Designing a minibinder against a LytTR family DNA-binding domain

A phenylalanine in the target's last helix sits among leucines, a valine and a methionine, forming a hydrophobic patch bordered by a strand and several charged side chains. The target is a LytTR family DNA-binding domain-containing protein from Lactobacillus, possibly a single domain of it, and the binder is a helical miniprotein of 86 residues. All structures and binding outcomes here come from computation, not experiment.

Target sequence: MKPSDVILVRVEGGGTVIYTGKGKYFSRKRLYEVYQQLGQDFMQISKQAVVNLTCLESVEASFNGTMFLRLEHGLSDYISRKYLPEFKRYLGL

Starting binder sequence: SYIEELEKILEEIKELFEKNRKKVKLPIVRFEFAVVEIKMNGGKVKIEDMEKLIKIYKEIARKTKVNEKKIKKILEALEKIKKEVQ

The starting binder meets the site through its second helix, with its Phe33 against the target's Phe87 and neighbouring residues. Each candidate is made from, and compared with, the best design so far, called the reference. Swapped residues always belong to the binder, and the partners they touch belong to the target.

1. Leu26Phe/Met40Leu alters two positions in helix 2. Leu26 only grazes the target's Tyr90 and Leu91, while Met40 rests on Ala61, Gly65 and Met67. Predicted affinity increases greatly, and the candidate becomes the reference. Phe26 lies against Tyr90 and Leu91, and Leu40 adds Thr66 to the methionine's partners, although binder Phe33 loses Val59. The larger ring plausibly fills space that leucine leaves open, but the gain cannot be divided between the swaps.

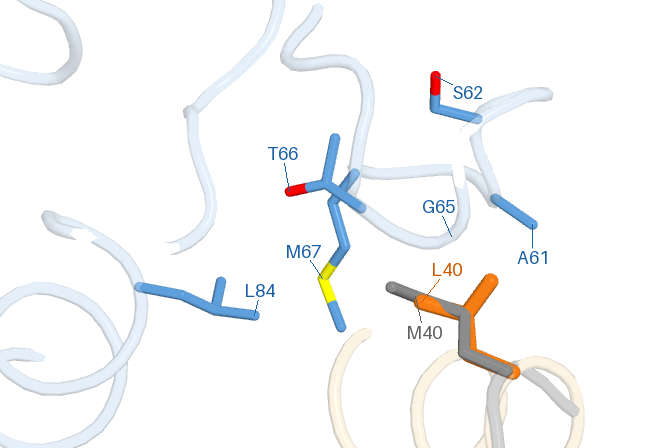
Met40Leu, with the old side chain in gray, the new one in orange and target residues, including Ala61, Gly65, Thr66 and Met67, in blue. Here and below, any dashes link polar atoms that lie close in one sampled model; the discussion ignores those that don't recur across predictions.

2. Phe33Leu replaces the helix 2 ring that contacts the target's Met67, Phe87, Lys88, Leu91 and Leu93. The swap is predicted to weaken binding and is dropped. Leu33 reaches all the same partners and Val59 too, while binder Leu40 loses Thr66. A smaller aliphatic side chain probably touches the walls of this pocket without filling it as well as a ring.

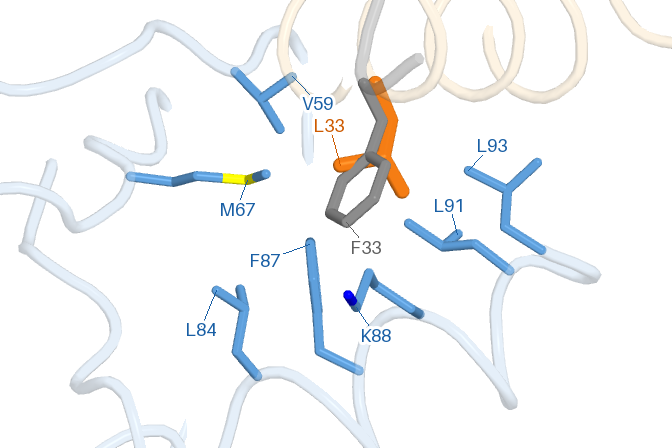
Phe33Leu among target Val59, Met67, Phe87, Leu91 and Leu93.

3. Arg21Asn/Phe33Asn changes the same ring together with a helix 2 arginine that forms a salt bridge to the target's Glu57. The candidate is far less likely to bind, by the model, and the reference stands. No reliable bound arrangement emerges, so there are no new contacts to describe. Removing a charge pair and placing a polar amide in a hydrophobic pocket could each contribute.

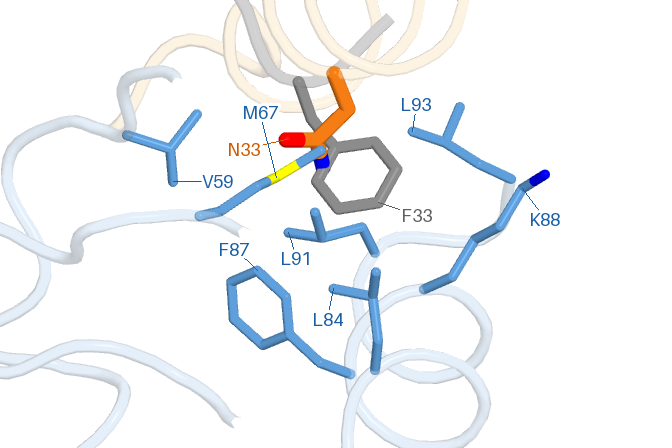
Phe33Asn, laid onto the earlier design's pose, near target Met67, Phe87, Leu91 and Leu93.

4. Glu32Lys reverses the charge of a helix 2 residue that lies along the target's Ser58 and Val59 and hydrogen-bonds to the Val59 backbone. It is predicted to bind much worse and is discarded. Lys32 keeps the Val59 contact and a backbone hydrogen bond but leaves Ser58, and binder Phe26 loses Leu91. Glutamate may fit this strand edge more exactly, though such modest changes do not fully explain the size of the drop.

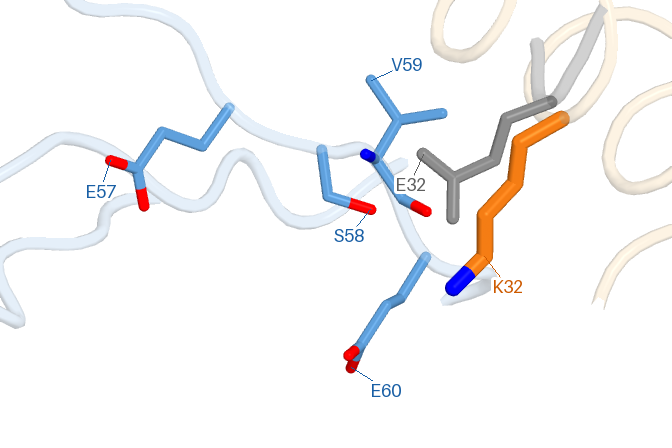
Glu32Lys beside target Glu57, Ser58, Val59 and Glu60.

5. Lys25Arg/Glu32Arg/Phe33Ser makes three changes along helix 2. Lys25 hydrogen-bonds to the backbone of the target's Thr54 and pairs with Glu72, Glu32 holds the strand at Val59, and Phe33 occupies the pocket. The candidate scores far below the reference and is not kept. Arg25 preserves both interactions and rests against Glu57 and Glu72, but Arg32 loses the hydrogen bond and Ser58, and Ser33 scarcely reaches the pocket walls. The losses at 32 and 33 are the likelier causes, though neither is isolated.

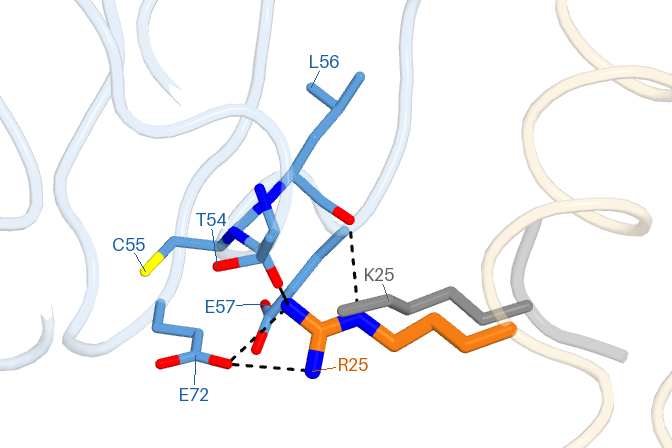
Lys25Arg near target Thr54, Glu57 and Glu72.

6. Lys25Ile/Phe33Ile puts branched hydrophobic residues in place of the lysine that engages the target's Thr54 and Glu72 and the ring beside Phe87. Predicted affinity decreases sharply, leaving the reference unchanged. Ile25 merely leans on Thr54, Ile33 gains Val59 but misses Lys88 and Leu91, and binder Phe26 comes away from Tyr90 and Leu91. New hydrogen bonds from binder Lys14 and Arg21 to the target backbone apparently cannot offset the combined losses.

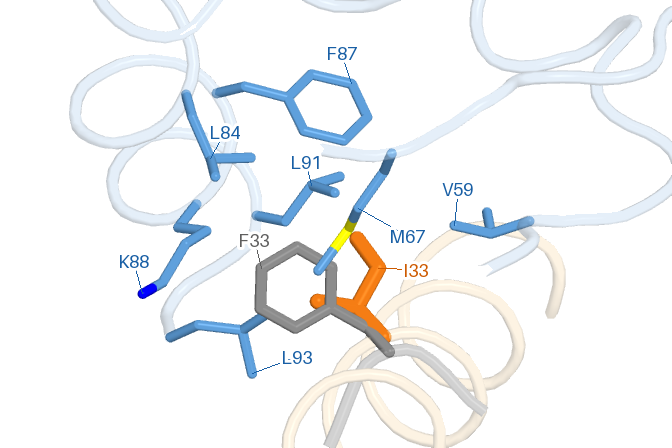
Phe33Ile among target Val59, Met67, Phe87, Leu91 and Leu93.

7. Pro27Asn changes a helix 2 residue with no persistent target contact. The swap is predicted to strengthen binding and is carried forward. Asn27 makes no lasting contact either, and binder Lys25 loses its hydrogen bond to the target's Thr54, so the contacts do not explain the gain. Proline lacks a backbone amide hydrogen, and replacing it may let the helix settle more favorably.

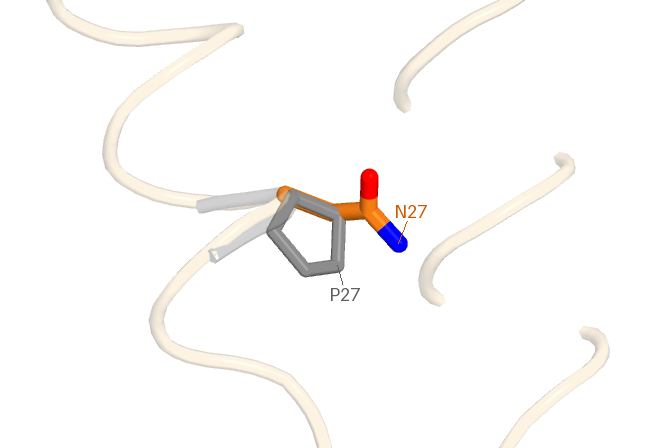
Pro27Asn, with no target residue close enough to be drawn.

8. Phe33Leu is tried on the reference containing Asn27, where the ring touches the target's Met67, Leu84, Phe87, Lys88, Leu91 and Leu93. The candidate is predicted to bind worse and is set aside. Leu33 gains Val59 but does not reach Leu84. The same outcome in two backgrounds supports the inference that the pocket prefers the bulk of an aromatic ring.

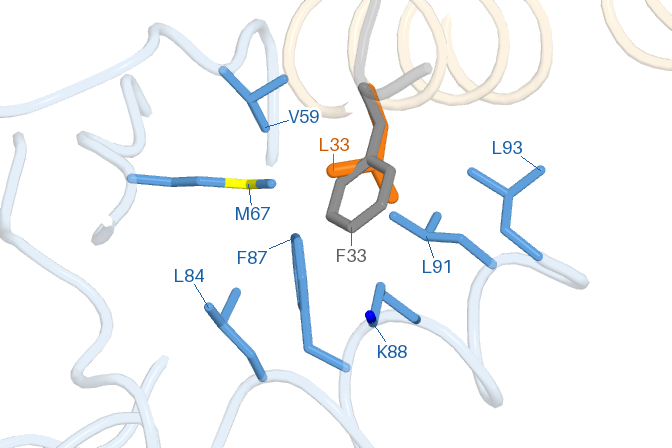
Phe33Leu near target Val59, Met67, Leu84, Phe87 and Leu91.

9. Leu10Ala shortens a helix 1 side chain that has no regular partner on the target. The candidate is more likely to bind, by the model, and becomes the reference. Ala10 also stays clear of the target, but other binder residues shift: Lys25 regains the Thr54 backbone, Val29 meets Leu91 and Lys39 meets Ala61, while Glu32 loses its packing against Val59 and Leu40 leaves Ala61. The benefit is presumably indirect, perhaps through an adjustment between the binder's helices.

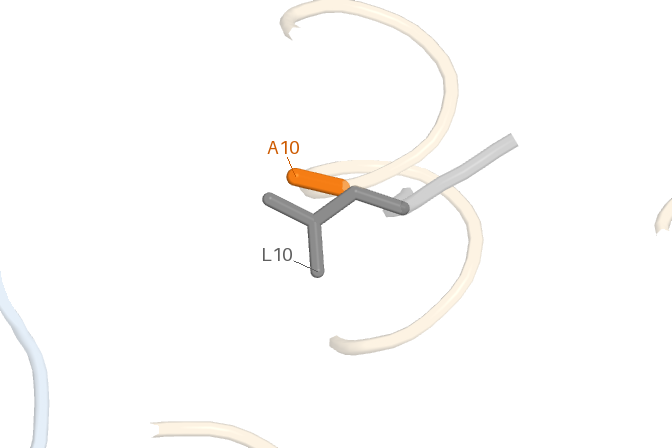
Leu10Ala, with no target residue near enough to appear.

10. Arg30Asp/Lys52Ala removes two positive charges. Arg30, in helix 2, hydrogen-bonds to the backbone of the target's Leu91 and lies against Leu91 and Leu93, whereas Lys52, in helix 3, only brushes Leu93. The pair is predicted to weaken binding severely and is rejected. The model cannot place this binder with confidence. Aspartate is short and cannot donate arginine's hydrogen bond, making position 30 the likelier cause, but neither swap is tested alone.

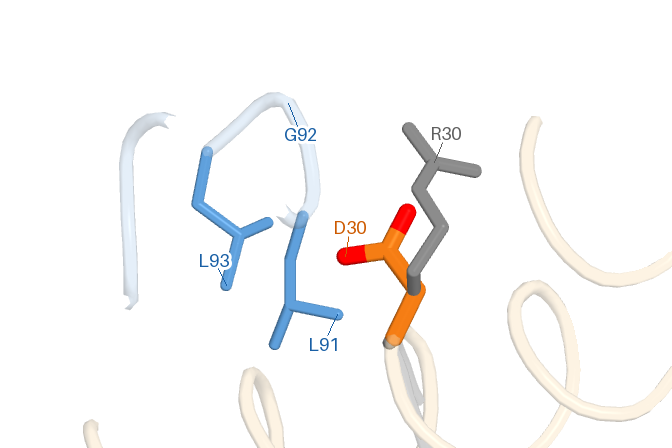
Arg30Asp beside target Leu91, Gly92 and Leu93.

11. Glu32Tyr/Leu40Ile/Ile56Val spans helices 2 and 3. Glu32 contacts the target's Ser58 and the Val59 backbone, Leu40 covers Gly65, Thr66 and Met67, and binder Ile56 grazes Leu93. The candidate scores below the reference and goes no further. Tyr32 loses Ser58 and the hydrogen bond and only skims Val59, Ile40 loses Thr66, and Val56 remains marginal. A looser hold on the strand is a plausible reason, with the share of each swap unknown.

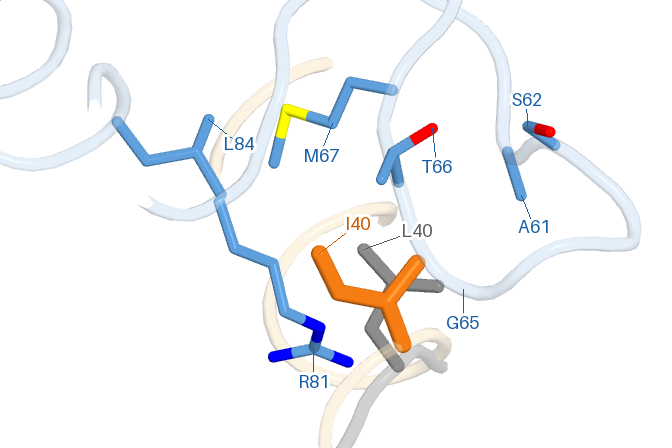
Leu40Ile near target Ala61, Gly65, Thr66 and Met67.

12. Lys14Arg changes a helix 1 residue in slight contact with the target's Ser58. Predicted affinity is essentially unchanged, and the reference stays. Arg14 forms a hydrogen bond to the Glu57 backbone. At the rim of the interface, such a bond may do little more than replace one made with water.

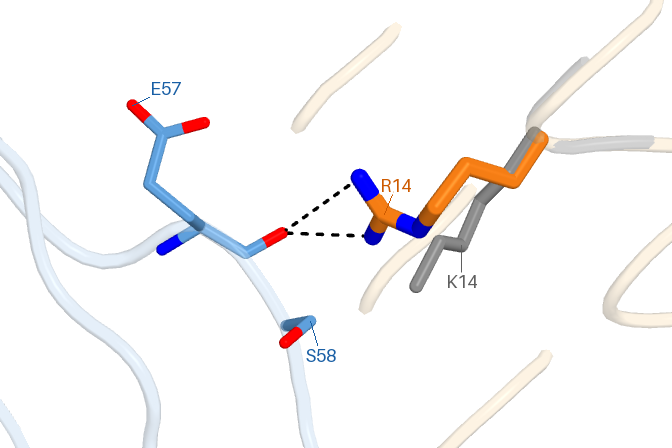
Lys14Arg beside target Glu57 and Ser58.

13. Val29Tyr enlarges a helix 2 residue that sits against the target's Leu56 and Leu91. The swap is predicted to weaken binding and is not retained. Tyr29 hydrogen-bonds to the Leu56 backbone and touches Leu56 and Glu57, but gives up Leu91, while binder Lys25 loses Thr54 and Glu72. The ring may be too large to sit between the two leucines.

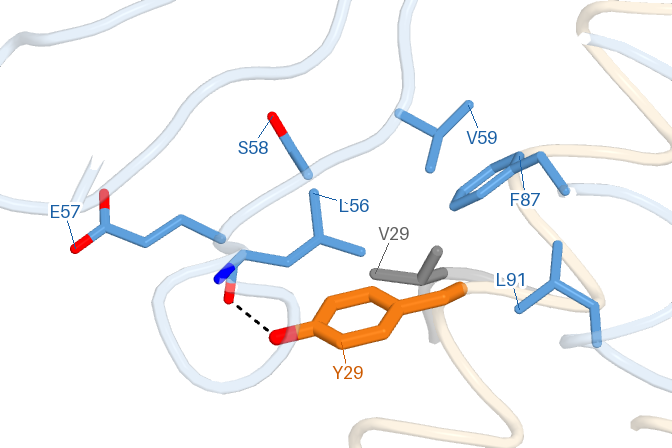
Val29Tyr near target Leu56, Glu57 and Leu91.

14. Val29Ile adds a single carbon to the same valine between the target's Leu56 and Leu91. The candidate scores about level with the reference, which is kept. Ile29 holds both leucines and adds Glu57, while binder Lys25 trades its Glu72 salt bridge for a hydrogen bond to the Leu56 backbone. Either compact branched side chain seems to fit, and that salt bridge appears dispensable.

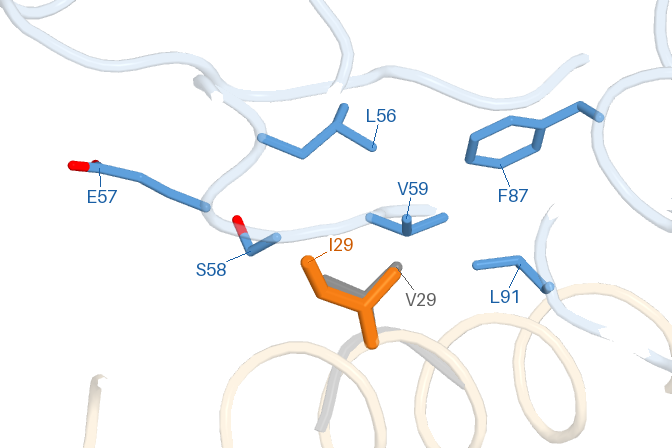
Val29Ile among target Leu56, Glu57 and Leu91.

15. Lys14Arg/Val29Ile combines swaps at the lysine near the target's Ser58 and the valine against Leu56 and Leu91. The candidate is predicted to bind about as well as the reference and does not replace it. Arg14 and Ile29 repeat the contacts they make singly, and binder Lys25 moves from Thr54 and Glu72 to the Leu56 backbone and a salt bridge with Glu57. These polar arrangements seem roughly interchangeable.

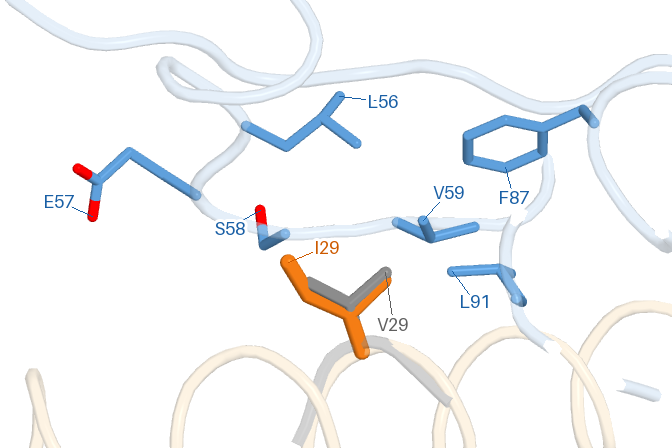
Val29Ile in the double swap, near target Leu56, Glu57 and Leu91.

16. Ile56Leu reshapes a helix 3 side chain that hardly reaches the target's Leu93. Predicted affinity holds about steady, and the swap is left out. The binder's new leucine makes fuller contact with Leu93, but this patch at the target's chain end is probably too peripheral to add much.

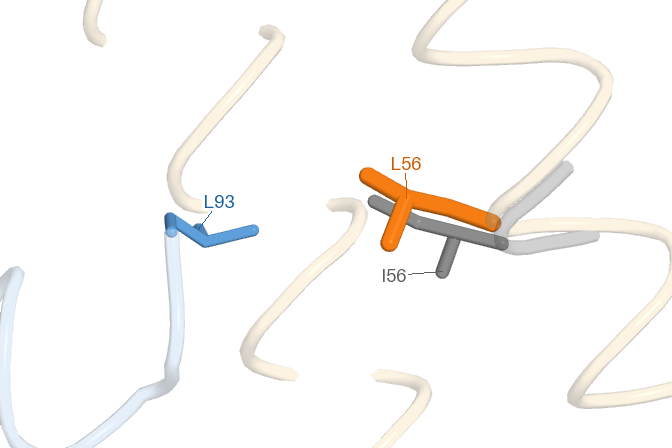
Ile56Leu beside target Leu93.

17. Lys14Arg/Val29Ile/Val36Gly joins the swaps near the target's Ser58, Leu56 and Leu91 with one at Val36, a helix 2 residue resting on Val59, Glu60, Ala61 and Met67. Predicted affinity increases, and the candidate becomes the reference. Arg14 and Ile29 make the same contacts as in candidate 15, and Gly36 only skims Ala61 and Met67, while binder Glu32 regains its packing against Val59 and Leu40 returns to Ala61. Since candidate 15 differs only in keeping Val36, the glycine accounts for the gain in this background. Removing the side chain may let the helix lie closer to the strand.

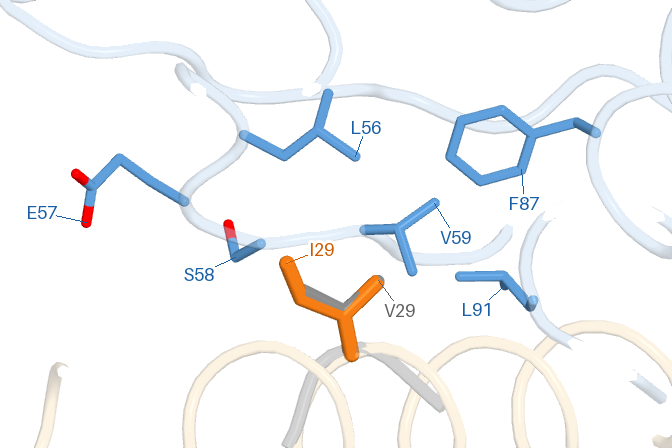
Val29Ile in the triple swap, near target Leu56, Glu57, Val59 and Leu91.

Candidate 17 is the best design overall. It carries Leu10Ala/Lys14Arg/Leu26Phe/Pro27Asn/Val29Ile/Val36Gly/Met40Leu, has a confidently modelled interface, and is predicted to bind far better than the starting design.

Final binder sequence: SYIEELEKIAEEIRELFEKNRKKVKFNIIRFEFAVGEIKLNGGKVKIEDMEKLIKIYKEIARKTKVNEKKIKKILEALEKIKKEVQ

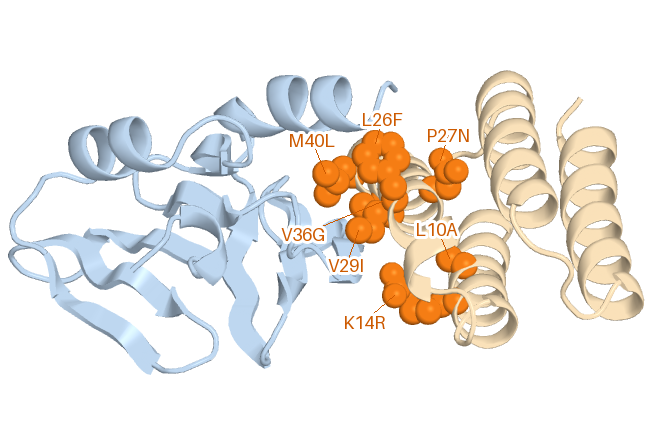
The final complex, with the target in pale blue, the binder in pale orange and the side chains that differ from the start as orange spheres.

Against this target, the predictions favor a helix that places phenylalanine at binder position 33, in the pocket formed by the target's Met67, Leu84, Phe87, Lys88, Leu91 and Leu93. Around it they favor valine or isoleucine at 29, between Leu56 and Leu91, and, as a pair, phenylalanine at 26 against Tyr90 and Leu91 and leucine at 40 against Ala61, Gly65 and Met67. Glutamate at 32 is preferred along Ser58 and Val59, and arginine at 30 appears worth keeping for its bond to the Leu91 backbone. Binder Glu37 pairs with the target's Lys88 but is never varied.

The predictions also favor glycine at 36, at least alongside Arg14 and Ile29, and, away from the contact surface, alanine at 10 and asparagine instead of proline at 27. They disfavor smaller or polar residues at 33, lysine at 32 and tyrosine at 29, while extra rim contacts from positions 14 and 56 bring no clear predicted gain on their own.